Client: The target is a DUF4258 domain-containing protein from Deinococcus, or possibly one domain of it. The site is a largely acidic surface of helices, loops and a strand, and the binder is a nanobody.

Target: MNAAFDFTTEAVLDWEIEQIHRALDQGQLLFSRHALNELFNDALTEDEALDAISFYDHVSKDFPNNEQGRAAGINFEQTVERGTLRVKVGWRGNYLVITSMIL

Starting nanobody: QVQLQESGGGLVQAGSSLRLACAATGSIDRLHTIGWYRQAPGKQRGMVAIINSFGRTKYADSVKGRFTISRDNAKNTVYLQMNSLKPEDTATYYCHAATTPSSPPSSDRDQYWGQGTQVTVSS

Consultant: Every structure and every gain or loss in binding here is computed, not measured. Numbering is sequential along each chain, with no antibody scheme. All replacements are in the nanobody, and each variant is compared with the reference, the best design so far. That is initially the starting sequence, which has no reliable pose on the target.

Client: What does R56V/P101R do?

Consultant: It scores below the reference. CDR2 loses an arginine and CDR3 gains one, but the pose remains uncertain, so no contact explains the drop.

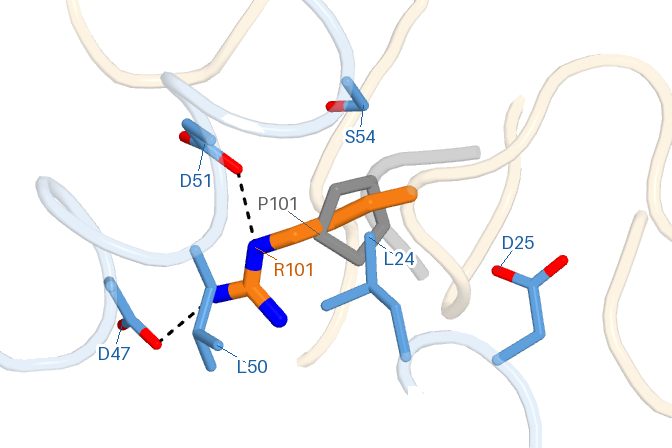
P101R near target L50, D51 and S54, with the old binder overlaid on the new pose; old side chains are gray, new ones orange and target residues blue. Throughout, dashed lines are the polar contacts of just the one model drawn; the text follows the consensus of the predictions, so the two can differ.

Client: And T33I/N52Q/F54M, across CDR1 and CDR2?

Consultant: Computed binding goes down. There is still no dependable pose, and the three effects cannot be separated.

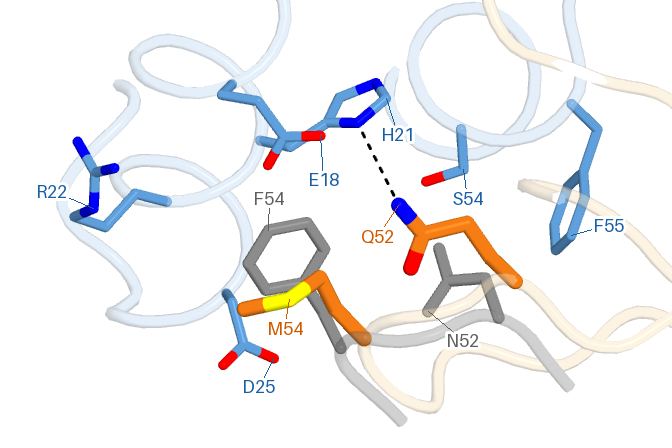
N52Q/F54M with target E18, H21, S54 and F55.

Client: How about T57I in CDR2?

Consultant: It scores about level with the reference and is not kept. Trading a hydroxyl for more hydrocarbon leaves the pose unresolved.

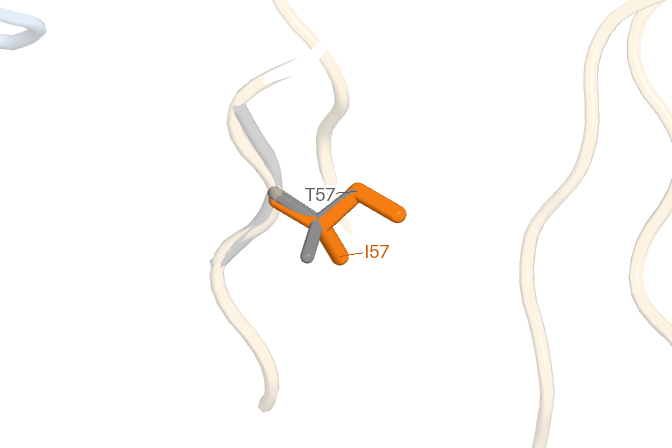
T57I, with no target residue close enough to draw.

Client: What about I50V/F54G/R56Q?

Consultant: This variant scores below the reference. All three CDR2 side chains shrink and a positive charge goes, but without a trustworthy pose the cause is unclear.

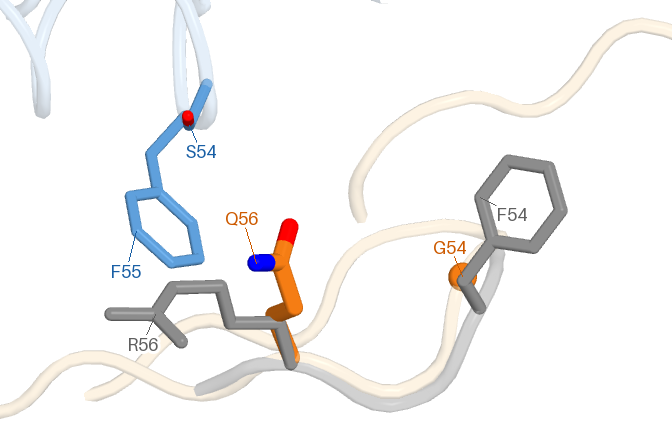
F54G/R56Q with target S54 and F55, the old binder overlaid on the new pose.

Client: And N52P/F54N/T57I?

Consultant: Computed binding falls, again with no settled pose. T57I was neutral alone, which casts suspicion on the rigid proline or the lost aromatic ring.

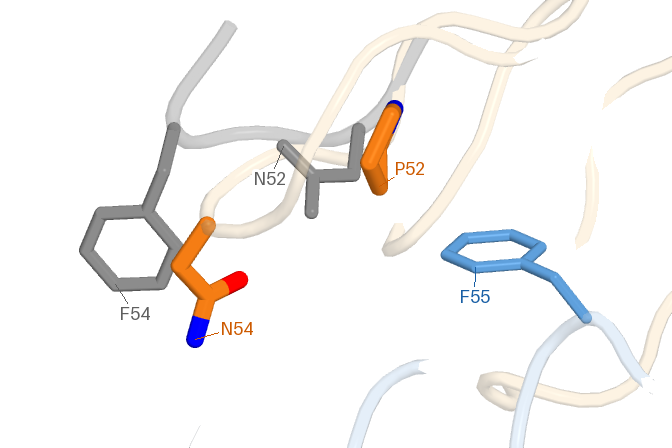
N52P/F54N with target F55, the old binder overlaid on the new pose.

Client: What does I50R do by itself?

Consultant: It scores below the reference, and the pose stays uncertain. Evidently a positive charge does not help just anywhere, even against an acidic target.

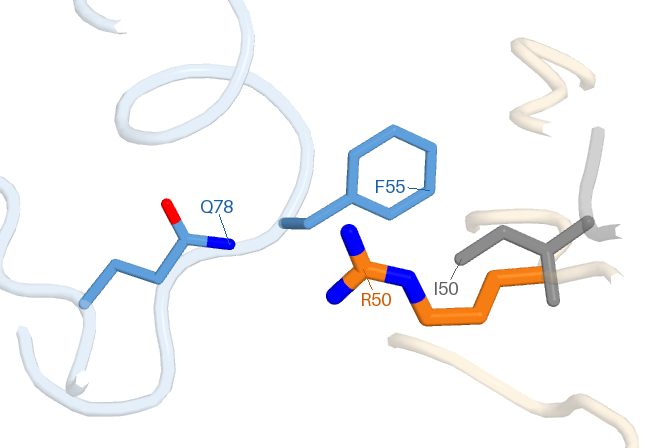
I50R with target F55 and Q78.

Client: How does R56Y/K58N fare?

Consultant: Computed binding goes down. Removing two positive charges from CDR2 may weaken attraction to the target, though there is no reliable pose to confirm that.

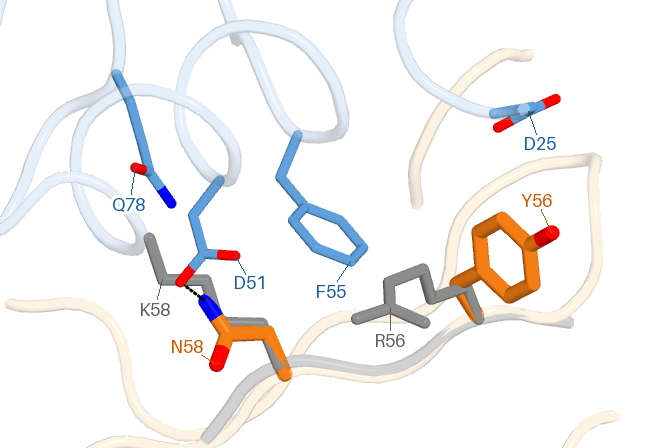
R56Y/K58N with target D25, D51 and F55, the old binder overlaid on the new pose.

Client: And P105R in CDR3?

Consultant: It scores above the starting design and becomes the reference. A credible pose appears, yet the arginine makes no lasting contact with the target. Releasing proline's backbone constraint or adding positive charge could be the reason.

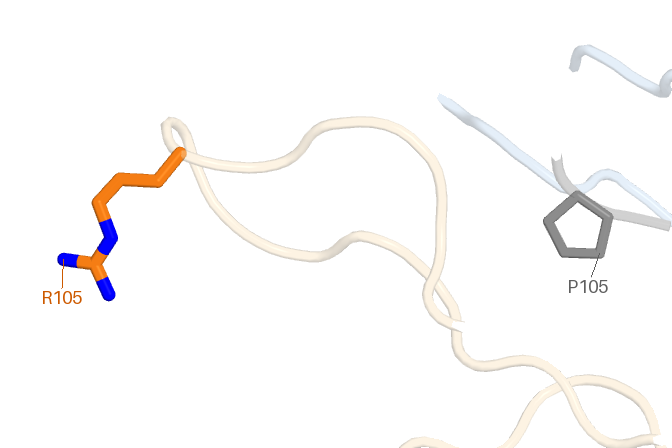
P105R, the old binder overlaid on the new pose, with no target residue close enough to draw.

Client: What happens with H32K/F54Y/P104T?

Consultant: Computed binding goes up, and all three are kept. In CDR3, P104 lay against target E10, whereas the threonine hydrogen-bonds to target D57. In CDR2, the ring at 54 moves from target I17, E18 and H21 to H21 and D25. In CDR1, K32 gives up the histidine's contacts with target S54 and Y56.

The pose shifts too: binder R56 gains a salt bridge to target D47, while binder K58 loses its bridge to target D51. No single replacement can take the credit.

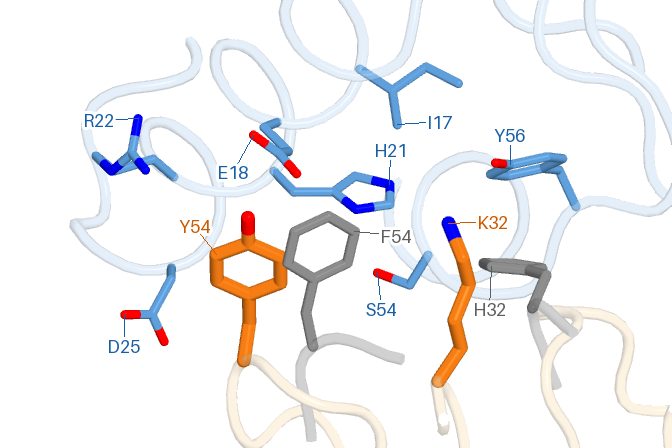
H32K/F54Y with target E18, H21, D25, S54 and Y56.

Client: And A98K/R109A, both in CDR3?

Consultant: The pair scores above the reference and replaces it. Neither old residue had a stable contact. K98 now forms a salt bridge with target D57 and hydrogen-bonds to the backbone of target F55 and Y56. A109 rests on target Y56 and pairs backbone to backbone with D57. As the pose shifts, binder K32 also reaches target D14 and E18. The positive charge seems better placed at 98, where it has partners.

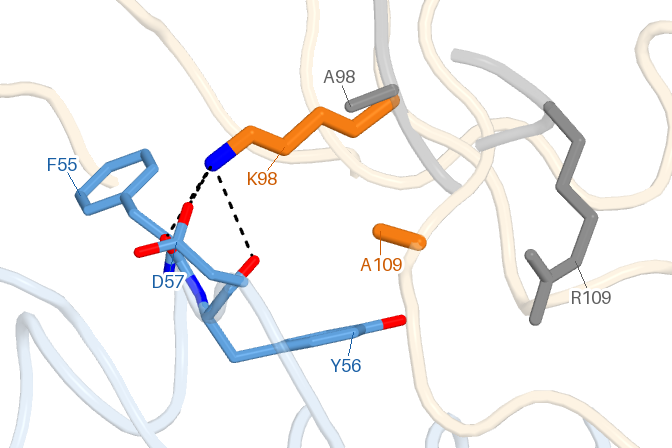
A98K/R109A with target F55, Y56 and D57, the old binder overlaid on the new pose.

Client: What about R30N/N52K/S107F?

Consultant: Computed binding drops sharply, and the pose becomes unreliable. Binder R30 only grazed target D14, and N52 grazed target S54 and F55, but S107 paired its backbone with target V59. A bulky ring might disrupt that pairing, although either other replacement could be responsible.

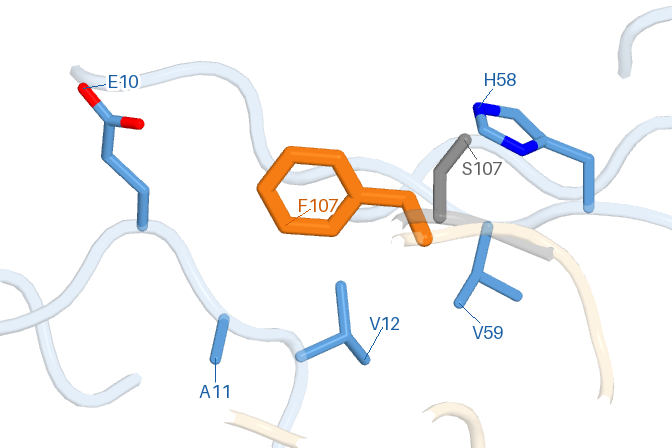
S107F with target V12, H58 and V59.

Client: How does T33I/T100F do?

Consultant: It scores above the reference and is carried forward. I33 stays against target F55 but loses the threonine's hydrogen bond to the target S54 backbone, which binder N52 now bonds instead. Position 100 leaves target D14 and I17, and its new ring lies on target Y56 and D57. Binder R30 gains a salt bridge to D14, while those to target E18 and D47 go.

Nonpolar side chains plausibly suit this aromatic patch. T33I also appeared in an earlier losing variant, so its value may depend on context.

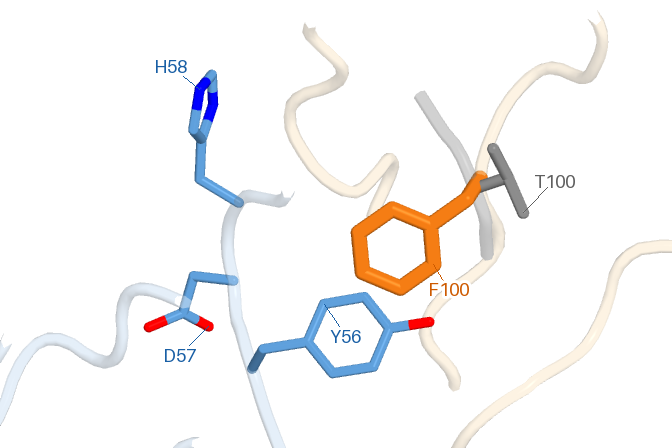
T100F with target Y56, D57 and H58.

Client: And K32R/I33L/S107T?

Consultant: Though chemically conservative, it scores far below the reference. The pose shifts, and R32 trades the lysine's salt bridge with target D14 for contacts with target Y56. L33 still touches target F55, but T107 loses the serine's backbone bonds to target H58 and V59, and binder N52 loses its contacts. Losing the strand pairing is a likely cost, though its trigger is unclear.

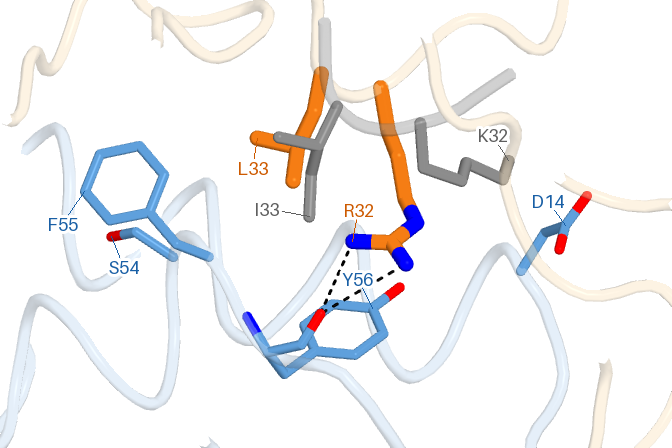
K32R/I33L with target D14, F55 and Y56.

Client: What does N52T/S106Y do?

Consultant: Computed binding goes down steeply. T52 still touches target F55 but lacks the asparagine's hydrogen bond to the target S54 backbone. Y106 lies on target H58 and S60, without the serine's hydrogen bond to H58. Packing apparently fails to make up for these polar contacts.

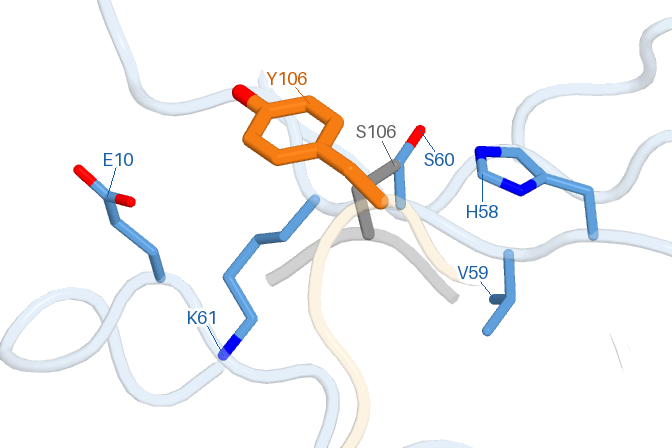
S106Y with target H58, V59 and S60.

Client: How about S102T/S103G/S107V?

Consultant: Computed binding rises, making this the reference. T102 goes from no stable contact to brushing target V12, and G103 brushes target A11 as the serine did. V107 keeps the backbone bonds to target H58 and V59, and binder R105 now lies against target K61, although K32 loses its bridge to target D14.

Valine favors extended strands and may steady the pairing. Threonine does too, yet it appeared here in a losing variant, so the explanation is tentative.

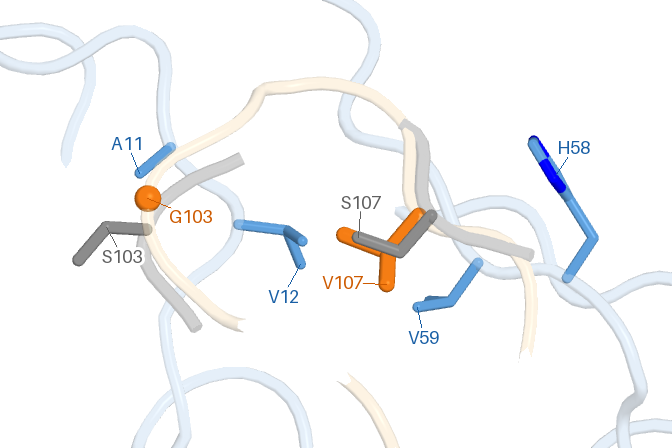
S103G/S107V with target A11, V12, H58 and V59.

Client: And I50E/G103N?

Consultant: That scores below the reference. The contacts hardly change: position 50 still meets target F55, and 103 still skims target A11. A carboxylate is probably a poor partner for that nonpolar ring, though losing glycine's flexibility could also matter.

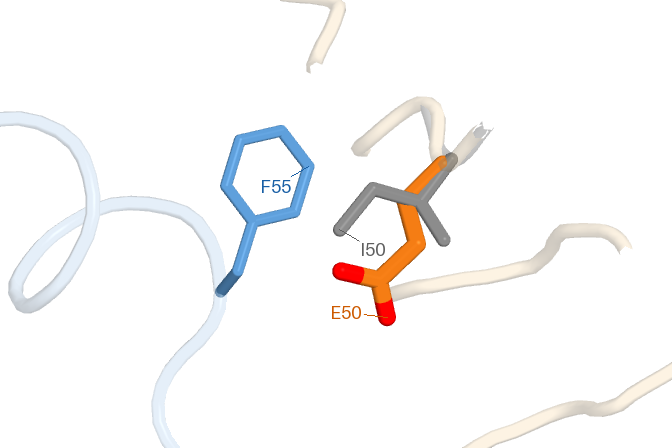
I50E with target F55.

Client: What about D29S/L31I in CDR1?

Consultant: Computed binding is essentially unchanged, and the reference stands. Neither position holds a contact with the target before or after. Binder F100 picks up contact with target D57, to no evident benefit.

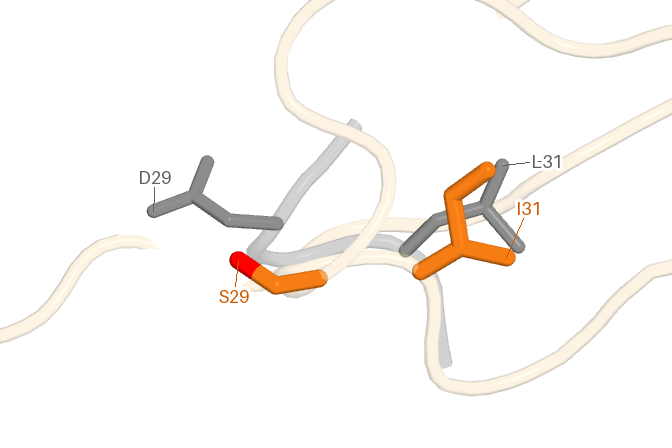
D29S/L31I, with no target residue close enough to draw.

Client: And R105Y/V107G?

Consultant: It scores below the reference. R105 lay along target E10, K61 and F63 and paired its backbone with K61, despite the like charge of target R70 nearby. The tyrosine sits on target V12 and I17 instead. G107 keeps the bond to target V59 but loses the one to H58, and binder T104 loses its backbone pairing with target V12. CDR3 appears to come partly unzipped.

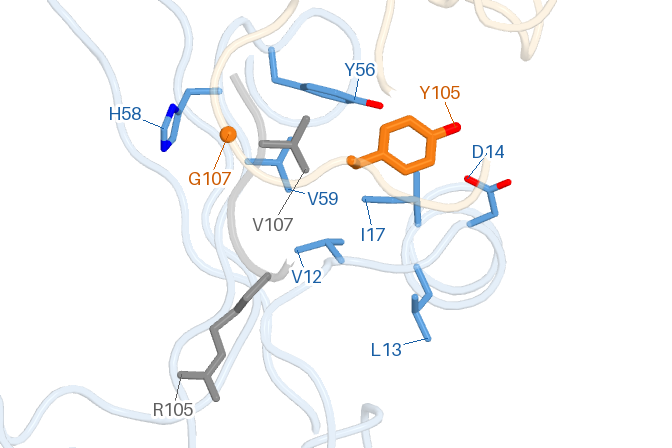
R105Y/V107G with target V12, I17, H58 and V59.

Client: Which design comes out best overall?

Consultant: The one carrying H32K/T33I/F54Y/A98K/T100F/S102T/S103G/P104T/P105R/S107V/R109A. It scores far above the start, and its predicted interface is confident.

Its sequence: QVQLQESGGGLVQAGSSLRLACAATGSIDRLKIIGWYRQAPGKQRGMVAIINSYGRTKYADSVKGRFTISRDNAKNTVYLQMNSLKPEDTATYYCHAKTFPTGTRSVDADQYWGQGTQVTVSS

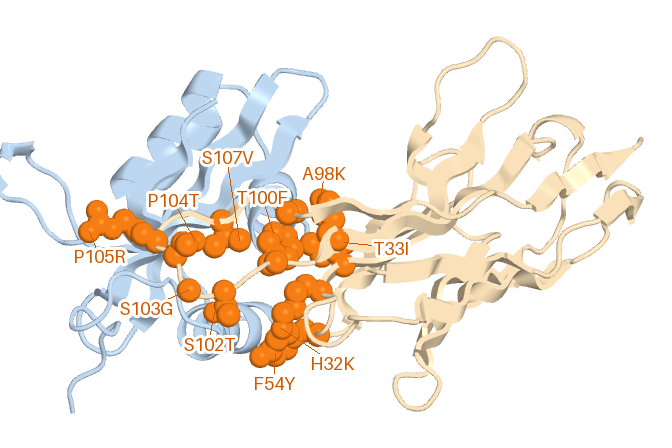
The whole final complex, with the target pale blue, the binder pale orange and side chains that differ from the start as orange spheres.

Client: So what does this target want from a binder?

Consultant: The predictions favor an extended CDR3 that pairs with the target's backbone: binder A109 with target D57, V107 with V59, R105 with K61, and T104 with V12. Small polar side chains, binder S106 and D108, hydrogen-bond to target H58.

They also favor nonpolar cover for the target's aromatic patch, with binder I33 and I50 on target F55, and I33 and F100 on target Y56. Binder N52 bonds the target S54 backbone, and binder Y54 lies against the helix at target E18, H21 and R22. Around these, positive side chains meet particular acids: binder K98 with target D57, R56 and K58 with target D51, and R30 with target D14.

The predictions argue against a charge at binder position 50, replacing N52, aromatic bulk at 105 to 107, and anything that loosens the CDR3 pairing. Most of these warnings come from combined replacements, so they are less certain for any one position.